Nanobody design against an Hsp90 ATPase activator homologue

The target was the Activator of Hsp90 ATPase homologue 1/2-like C-terminal domain-containing protein from Actinomycetes.

Target sequence: MSHHPKESTVPVTSIDKNVDDHSIVVTSDFPAPVERIWQLWSDPRQLEQWWGPPTYPATVSDFDFVPGGRVGYFMTSPEGEKYGGLWTLDSIEAPHRLTFQDAFADDSGNPAEGMPVGTCVVELTERDGGTRMVTTTTYGSAEDLAKVVGMGMEEGLTGAIGQIDDILAAEAA

Starting nanobody, numbered sequentially along the chain: QLQLVESGGGLVQAGGSMRLSCAASRNVYFIYVGWHRQAPGKQRELVAKISIERPNYADSVKGRFTISRDNTKNTVYLQMNSLKVEDTAVYYCAARRYFEEDYYWGQGTQVTVSS

Backbone model:
């Protein structure tokens, strides 16, 4: 007899929302070196394999991975509708730290009007022969945080991160 | 349990106007909201949608119908002007959060346009 299980996505160990800071912090552990996890962020063909959850696969269209550069992508729904996204990179401290703004993108590849923009900090640290990844996304207001939570972005992010274990397992085989 | 409830349907004379409402039972944000309709003996067809804040309309209603949403009330609207007998149908709202595979559907509201 199944209840509606809230599956804890394996490598995600915690999700912390803070209304006062307008932030979501996701902590994940991986059985791979920091440099390998960094490649999943820093190589566009690898980023595509996990950034969109399985039902909304990502395609990376532009990848200027430098401070001030832009990463353009879209996620494709089961019916083929495309949801554009844009990173605006701030700092890149390979292989440990990356900061960027993440926005919905319009058809011209610019931030979509009326949609929240998140400031994301990714931190990778060595932990017991593997990697701990902490992603902190901060929004401009409690209203924006509530919008992204109500939108299902937490579920999307944890579903996306859950694919990283599959990628790593396939390599070890 | 998320539910969508339509209201605002009824009988109207041709040339008249009507506004449909679709209220969600929880405070969520839908990346997609849409109105569909089904006339007797026909397949359900899309009438109007908003996807990532961009409205889009079927050719048969363009210029006469306007879809909108009020996120503070978790409600989606369809303003129908210059109604025609051919607009007679059961109207359904549909919605989906980002990353969800399936749509939520309302139970439908009848719109009848008399000549």
């Amino acid at each position: 007899m199944s209840h509606h299980p809230k599956e804890s996505t394996v490598p995600v160990t915690s999700i912390d929302k803070n209304v006062d800071d307008h932030s979501i912090v996701v902590t994940s552990d991986f059985p791979a070196p920091v440099e390998r996890i960094w490649q999943l962020w820093s190589d566009p063909r690898q980023l595509e394999q996990w950034w969109g959850p399985p039902t909304y696969p990502a395609t990376v269209s532009d990848f200027d991975f430098v401070p001030g550069g832009r990463v353009g992508y879209f996620m494709t729904s089961p019916e083929g509708e495309k949801y554009g996204g844009l990173w605006t990179l701030d700092s890149i401290e390979a292989p440990h730290r990356l900061t960027f703004q993440d926005a919905f993108a319009d058809d011209s590849g610019n931030p979509a009007e009326g949609m929240p923009v998140g400031t994301c900090v990714v931190e990778l640290t060595e932990r017991d022969g593997g990697t701990r990844m902490v992603t902190t996304t901060t929004y401009g207001s409690a209203e924006d945080l509530a919008k992204v939570v109500g939108m299902g972005m937490e579920e999307g992010l944890t579903g996306a991160i859950g694919q990283i274990d599959d990628i790593l397992a396939a390599e070890a085989a | 349990q998320l539910q969508l409830v339509e209201s605002g349907g009824g009988l109207v004379q041709a040339g008249g106007s009507m506004r449909l409402s679709c209220a969600a039972s929880r405070n969520v944000y839908f990346i997609y909201v849409g109105w569909h309709r089904q006339a007797p003996g026909k397949q359900r067809e899309l009438v109007a949608k908003i996807s990532i804040e961009r409205p889009n309309y079927a050719d048969s209603v363009k210029g006469r119908f306007t879809i909108s949403r009020d996120n503070t009330k978790n409600t989606v609207y369809l303003q129908m002007n210059s109604l025609k007998v051919e607009d007679t149908a059961v109207y359904y709202c549909a919605a989906r959060r980002y990353f969800e595979e399936d749509y939520y559907w309302g139970q439908g509201t009848q719109v009848t346009v008399s000549s």

All structures were computed and every binding outcome was inferred from them, with nothing measured.

1. The first round tried F99I+Y103N. In the binder's CDR3 loop, Phe99 had rested against target Pro53, Tyr56, Met75, Met153 and Gly156, and Tyr103 against target Glu79. The pair was predicted to weaken binding greatly and was dropped. The variant could not be placed reliably on the target. Losing the broad contact of the Phe99 ring was a plausible cause, though the changes were not separated.

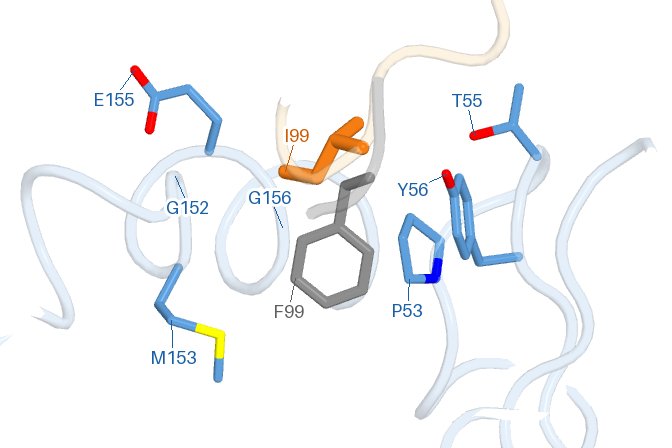
F99I overlaid on the earlier pose near target Pro53, Tyr56 and Met153, with the old side chain gray, the new one orange and target residues blue. These views use one predicted model apiece and draw its polar contacts as dashes; the discussion ignores those that don't recur across predictions.

2. Next came I52V+Y98L. Binder Ile52 and Tyr98 had both touched target Tyr83 and Phe104. Tyr98 also reached target Tyr56, Met151 and Met153, with a backbone hydrogen bond to Met151. The changes were predicted to be roughly neutral for binding and were not kept. Val52 added target Met115, while Leu98 retained Tyr83, Phe104 and the backbone bond, suggesting that a ring at 98 was dispensable.

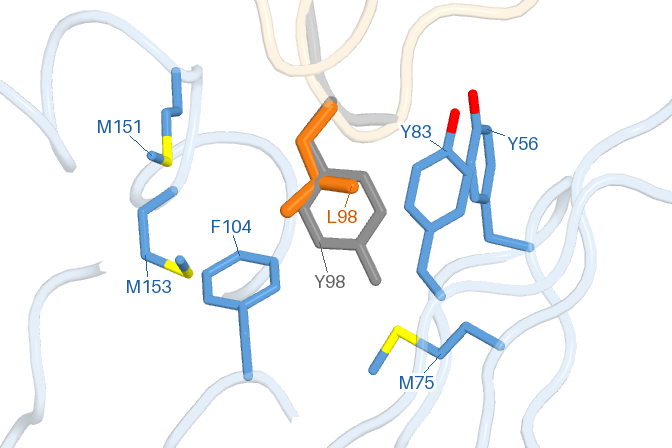
Y98L among target Tyr56, Tyr83, Phe104 and Met151.

3. R96Y+E101Y replaced binder Arg96, which had a hydrogen bond to target Tyr56 and a salt bridge to Glu79, and binder Glu101, which lay against target Pro78. The binding prediction was strongly unfavorable, and the working design stood. No dependable complex emerged. Tyrosine cannot replace arginine's charge beside an acidic loop, which may have contributed.

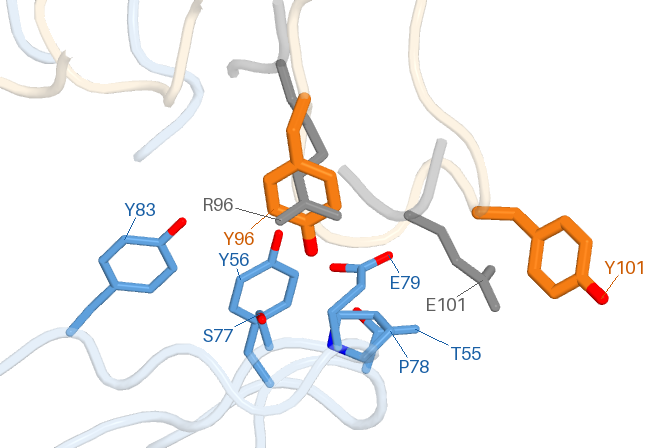
R96Y+E101Y overlaid on the earlier pose near target Tyr56, Pro78 and Glu79.

4. K49H+Y98R altered binder Lys49, salt-bridged to target Glu81, and binder Tyr98, seated among the target's aromatic residues and methionines. The changes sharply weakened predicted binding and were discarded. The binder's position became uncertain. A largely neutral histidine probably gave up the salt bridge, and arginine would have brought charge into a hydrophobic patch.

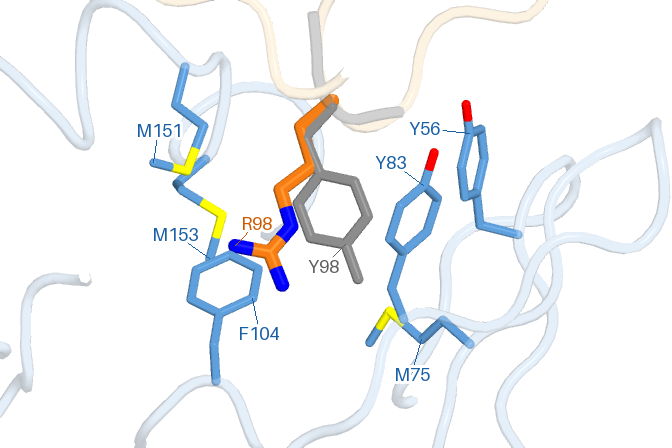
Y98R overlaid on the earlier pose near target Tyr83, Phe104 and Met151.

5. This round made Y29L+S51Y. Binder Tyr29, in CDR1, had touched target Lys147 and Met151 and shared a backbone hydrogen bond with Gly150. Binder Ser51, in CDR2, had hydrogen-bonded to target Glu81. The pair was predicted to be highly detrimental to binding and was set aside. There was no trustworthy arrangement to inspect, but a bulky ring at 51 might have crowded the interface.

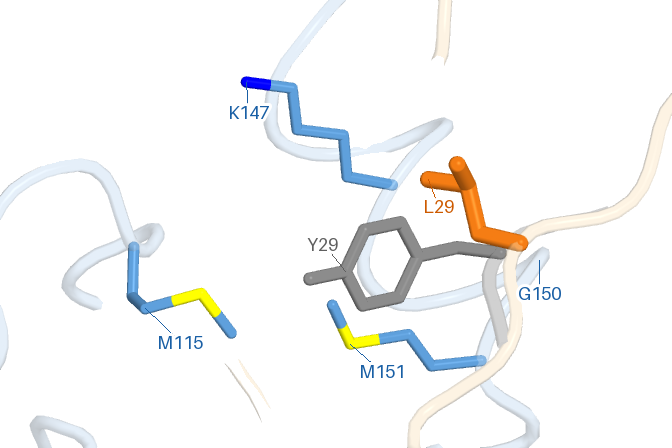
Y29L beside target Lys147, Gly150 and Met151.

6. E101A+Y103L shortened binder Glu101 and Tyr103, which had leaned on target Pro78 and Glu79, respectively. The computed effect on binding was unfavorable, so neither was retained. Ala101 only grazed the target, and Leu103 made no consistent contact. The smaller side chains apparently fell short of this loop.

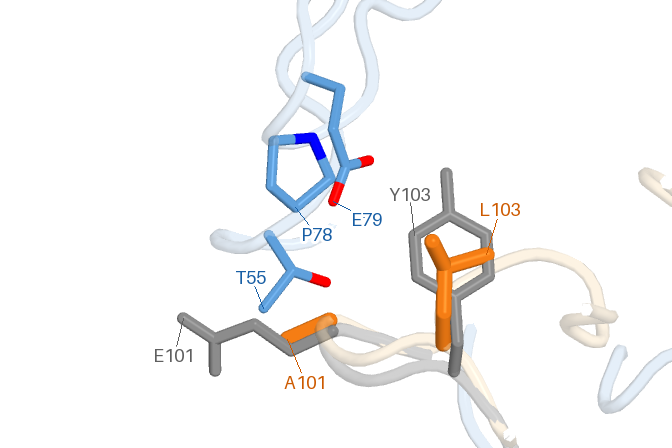
E101A+Y103L beside target Thr55, Pro78 and Glu79.

7. Y29I+R97K followed. Binder Tyr29 had sat by target Lys147, Gly150 and Met151. Binder Arg97 had hydrogen-bonded to the backbone of target Val149 and Gly150, touched Met151 and paired with Glu155. The changes weakened modelled binding and were dropped. Ile29 lost the backbone bond, and Lys97 kept only the Met151 contact. Lysine preserved the charge but probably could not bridge several partners as arginine's guanidinium group had.

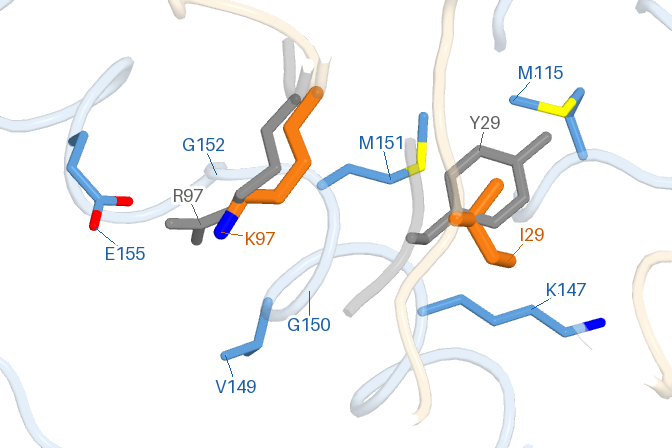
Y29I+R97K near target Lys147, Val149, Gly150, Met151 and Glu155.

8. S51F+R97L+F99I changed binder Ser51, bonded to target Glu81, Arg97, paired with target Glu155, and Phe99, lodged by target Pro53 and Tyr56. The combination was predicted to be very harmful to binding, and the starting sequence remained the working design. No reliable binding mode was found. Lost polar bonds, crowding at 51 and the missing ring at 99 were all possible causes.

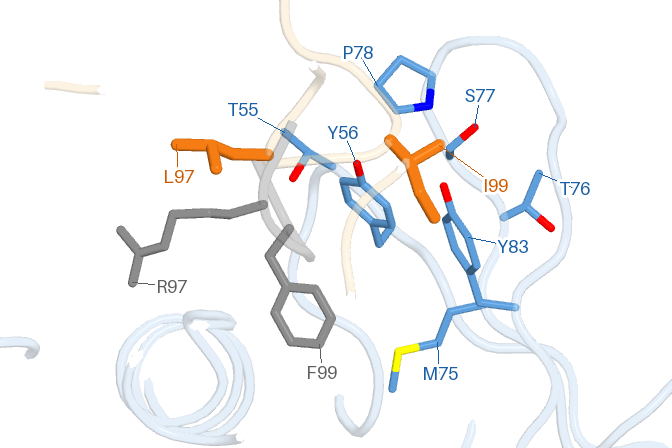
R97L+F99I overlaid on the earlier pose, with target Tyr56, Met75, Pro78 and Tyr83.

9. The next changes were Y32R+S51I+Y98L. Binder Tyr32 had only brushed target Glu81 and Tyr83, Ser51 had bonded to that same glutamate, and Tyr98 had occupied the target's hydrophobic patch. The binding prediction was favorable, and this became the working design. Arg32 formed a salt bridge with target Glu81, as did binder Arg96. Ile51 lay against target Glu81 and Tyr83, while Leu98 touched target Phe104 and Met151 and kept the backbone bond. Better charge pairing and packing around Glu81 likely helped, though no single change could be credited.

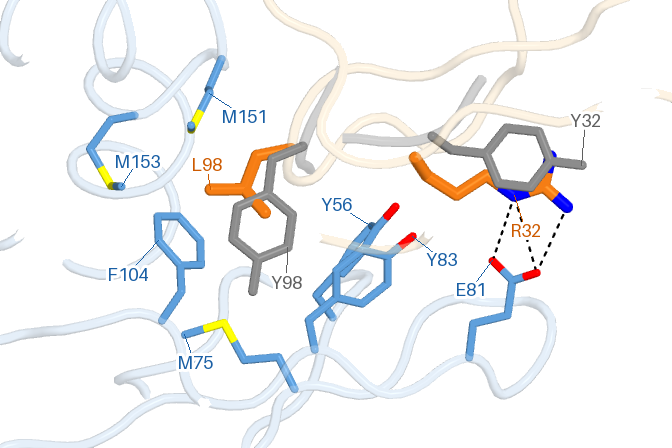
Y32R+Y98L with target Glu81, Tyr83, Phe104 and Met151.

10. Y29E+R54E replaced binder Tyr29, which had contacted target Lys147, Gly150 and Met151, and binder Arg54, which had a salt bridge to target Asp107. The pair strengthened predicted binding and was carried forward. Glu29 kept those neighbors without the backbone bond. Glu54 hydrogen-bonded to the backbone of target Asp107 but sat near the like charges of Asp106 and Asp107. Elsewhere, binder Arg96 gained hydrogen bonds to target Ser77 and Tyr83, and binder Tyr103 to target Glu81. These bonds, or Glu29's attraction to Lys147, may have helped, but the contacts at the changed positions did not clearly explain the gain.

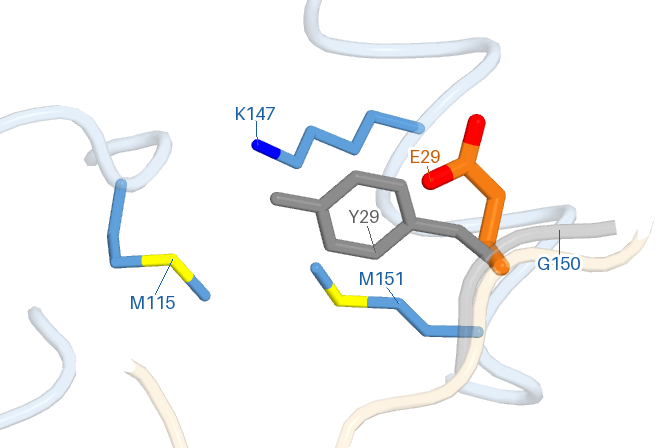
Y29E beside target Lys147, Gly150 and Met151.

11. This round tried I31V+Y103F. Binder Ile31 had touched target Tyr83, Phe104 and Met151, and binder Tyr103 had rested on target Glu79 while bonding to Glu81. The changes were predicted to benefit binding and joined the working design. Val31 kept Tyr83 and Met151, and Phe103 kept Glu79. Binder Leu98 gained contact with target Tyr83, while binder Arg96 lost its bond there. Trimming 31 may have let Leu98 settle, although the contacts, mostly losses, offered little explanation.

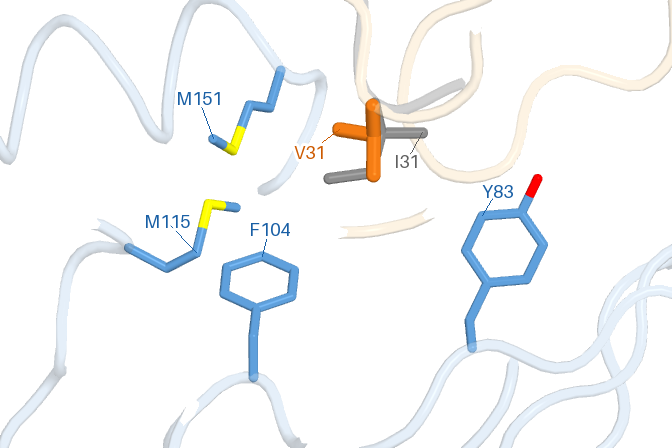
I31V among target Tyr83, Phe104 and Met151.

12. I52L+R96W+R97Y came next. Binder Ile52 had touched target Tyr83, Phe104 and Met115. Binder Arg96 had engaged target Tyr56, Ser77, Glu79 and Glu81, and Arg97 target Gly150, Met151 and Glu155. The expected effect on binding was severely unfavorable, and the variant was discarded. It had no credible placement, probably because aromatic rings could not supply the arginines' salt bridges.

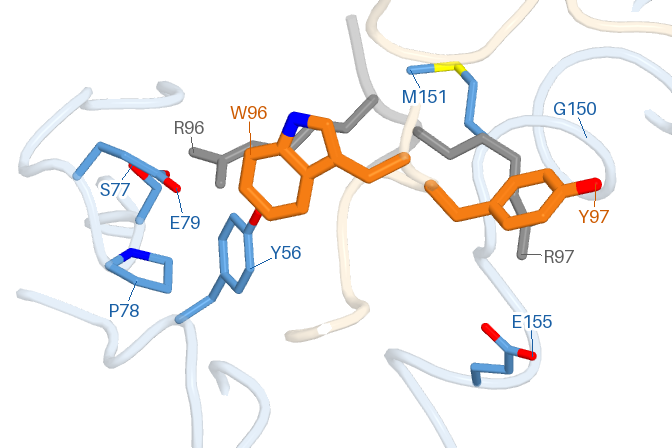
R96W+R97Y near target Tyr56, Glu79, Met151 and Glu155.

13. E29F+F103L altered binder Glu29, next to target Lys147, Gly150 and Met151, and binder Phe103, on target Glu79. The pair weakened computed binding and was not kept. Phe29 lost Gly150, Leu103 scarcely reached Glu79, and binder Leu98 traded target Tyr83 for Met153. As in round 6, leucine seemed a poor substitute for a ring at 103, though removing the charge at 29 could also have mattered.

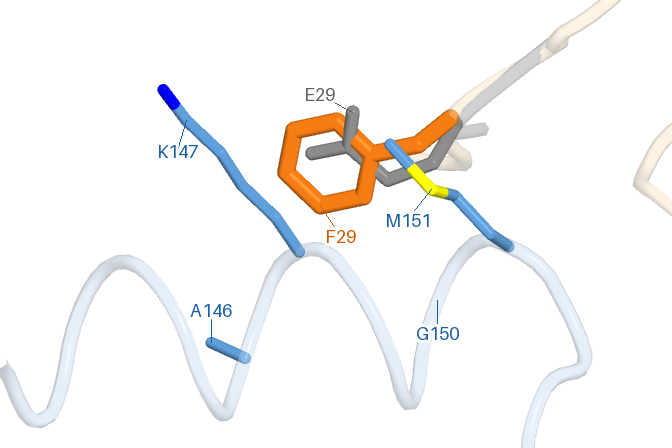
E29F beside target Ala146, Lys147, Gly150 and Met151.

14. E29W+F99N replaced binder Glu29, by target Lys147, and binder Phe99, which had fitted against target Pro53, Tyr56, Met75 and Gly156. The changes were predicted to be strongly detrimental to binding, and the working design stood. The complex could not be modelled with confidence. A small, polar asparagine was probably ill suited to that largely nonpolar site, but tryptophan's share was unknown.

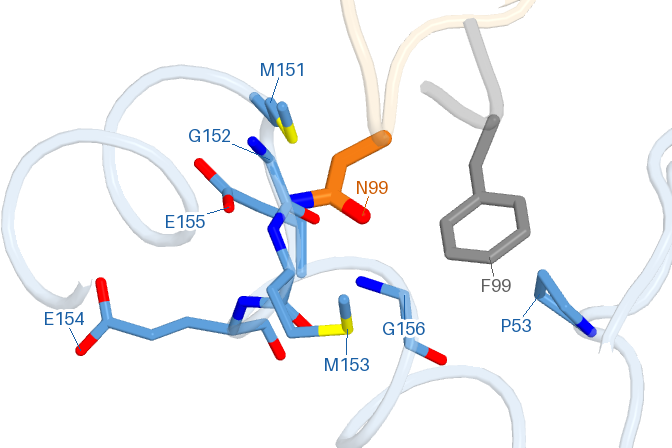
F99N overlaid on the earlier pose near target Pro53, Met153 and Gly156.

15. This round made I51L+L98Y+F103V. Binder Ile51 had touched target Glu81 and Tyr83, Leu98 target Tyr83, Phe104 and Met151, and Phe103 target Glu79. The binding prediction was strongly unfavorable, and the changes were dropped. Leu51 and Tyr98 kept the same partners, but Val103 had no stable contact. Among other shifts, binder Arg96 lost target Ser77 and binder Phe99 lost target Tyr56, although new backbone bonds formed. The missing ring at 103 and a disturbed CDR3 may have contributed, but the contacts did not account for so large a drop.

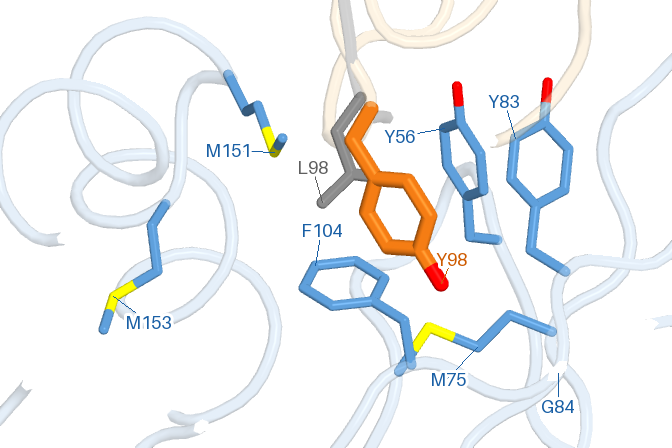
L98Y among target Tyr56, Tyr83, Phe104 and Met151.

The best design came from round 11 and carried Y29E+I31V+Y32R+S51I+R54E+Y98L+Y103F. It was predicted to bind far better than the start, through a confidently modelled interface.

Final sequence: QLQLVESGGGLVQAGGSMRLSCAASRNVEFVRVGWHRQAPGKQRELVAKIIIEEPNYADSVKGRFTISRDNTKNTVYLQMNSLKVEDTAVYYCAARRLFEEDFYWGQGTQVTVSS

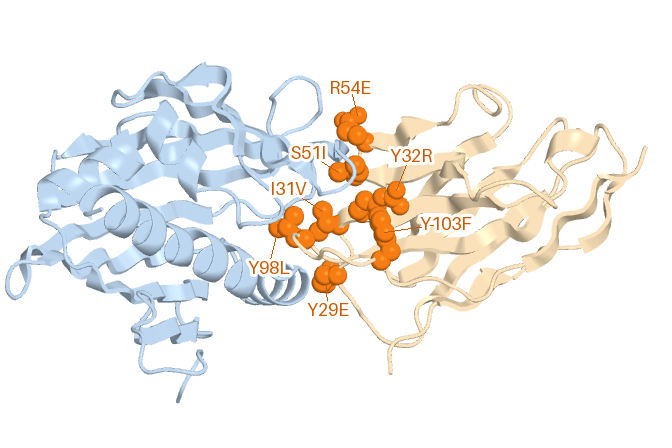
The whole final complex, with the target pale blue, the binder pale orange and side chains that differ from the start as orange spheres.

The predictions favored positive charge facing the target's glutamates: binder Arg32, Lys49 and Arg96 around target Glu79 and Glu81, and binder Arg97 at target Glu155. They favored moderate aliphatic side chains, binder Val31, Ile51, Ile52 and Leu98, over the patch formed by target Tyr83, Phe104 and Met151. Rings were preferred at binder 99, against target Pro53, Tyr56 and Met75, and at binder 103, against target Glu79. Glutamates at binder 29 and 54 were favored as a pair, for unclear reasons.

The predictions argued against replacing binder Arg96, Arg97 or Phe99, putting a ring at 51 or a charge at 98, and removing the ring at 103. Because changes always came in groups, each of these preferences remained an inference.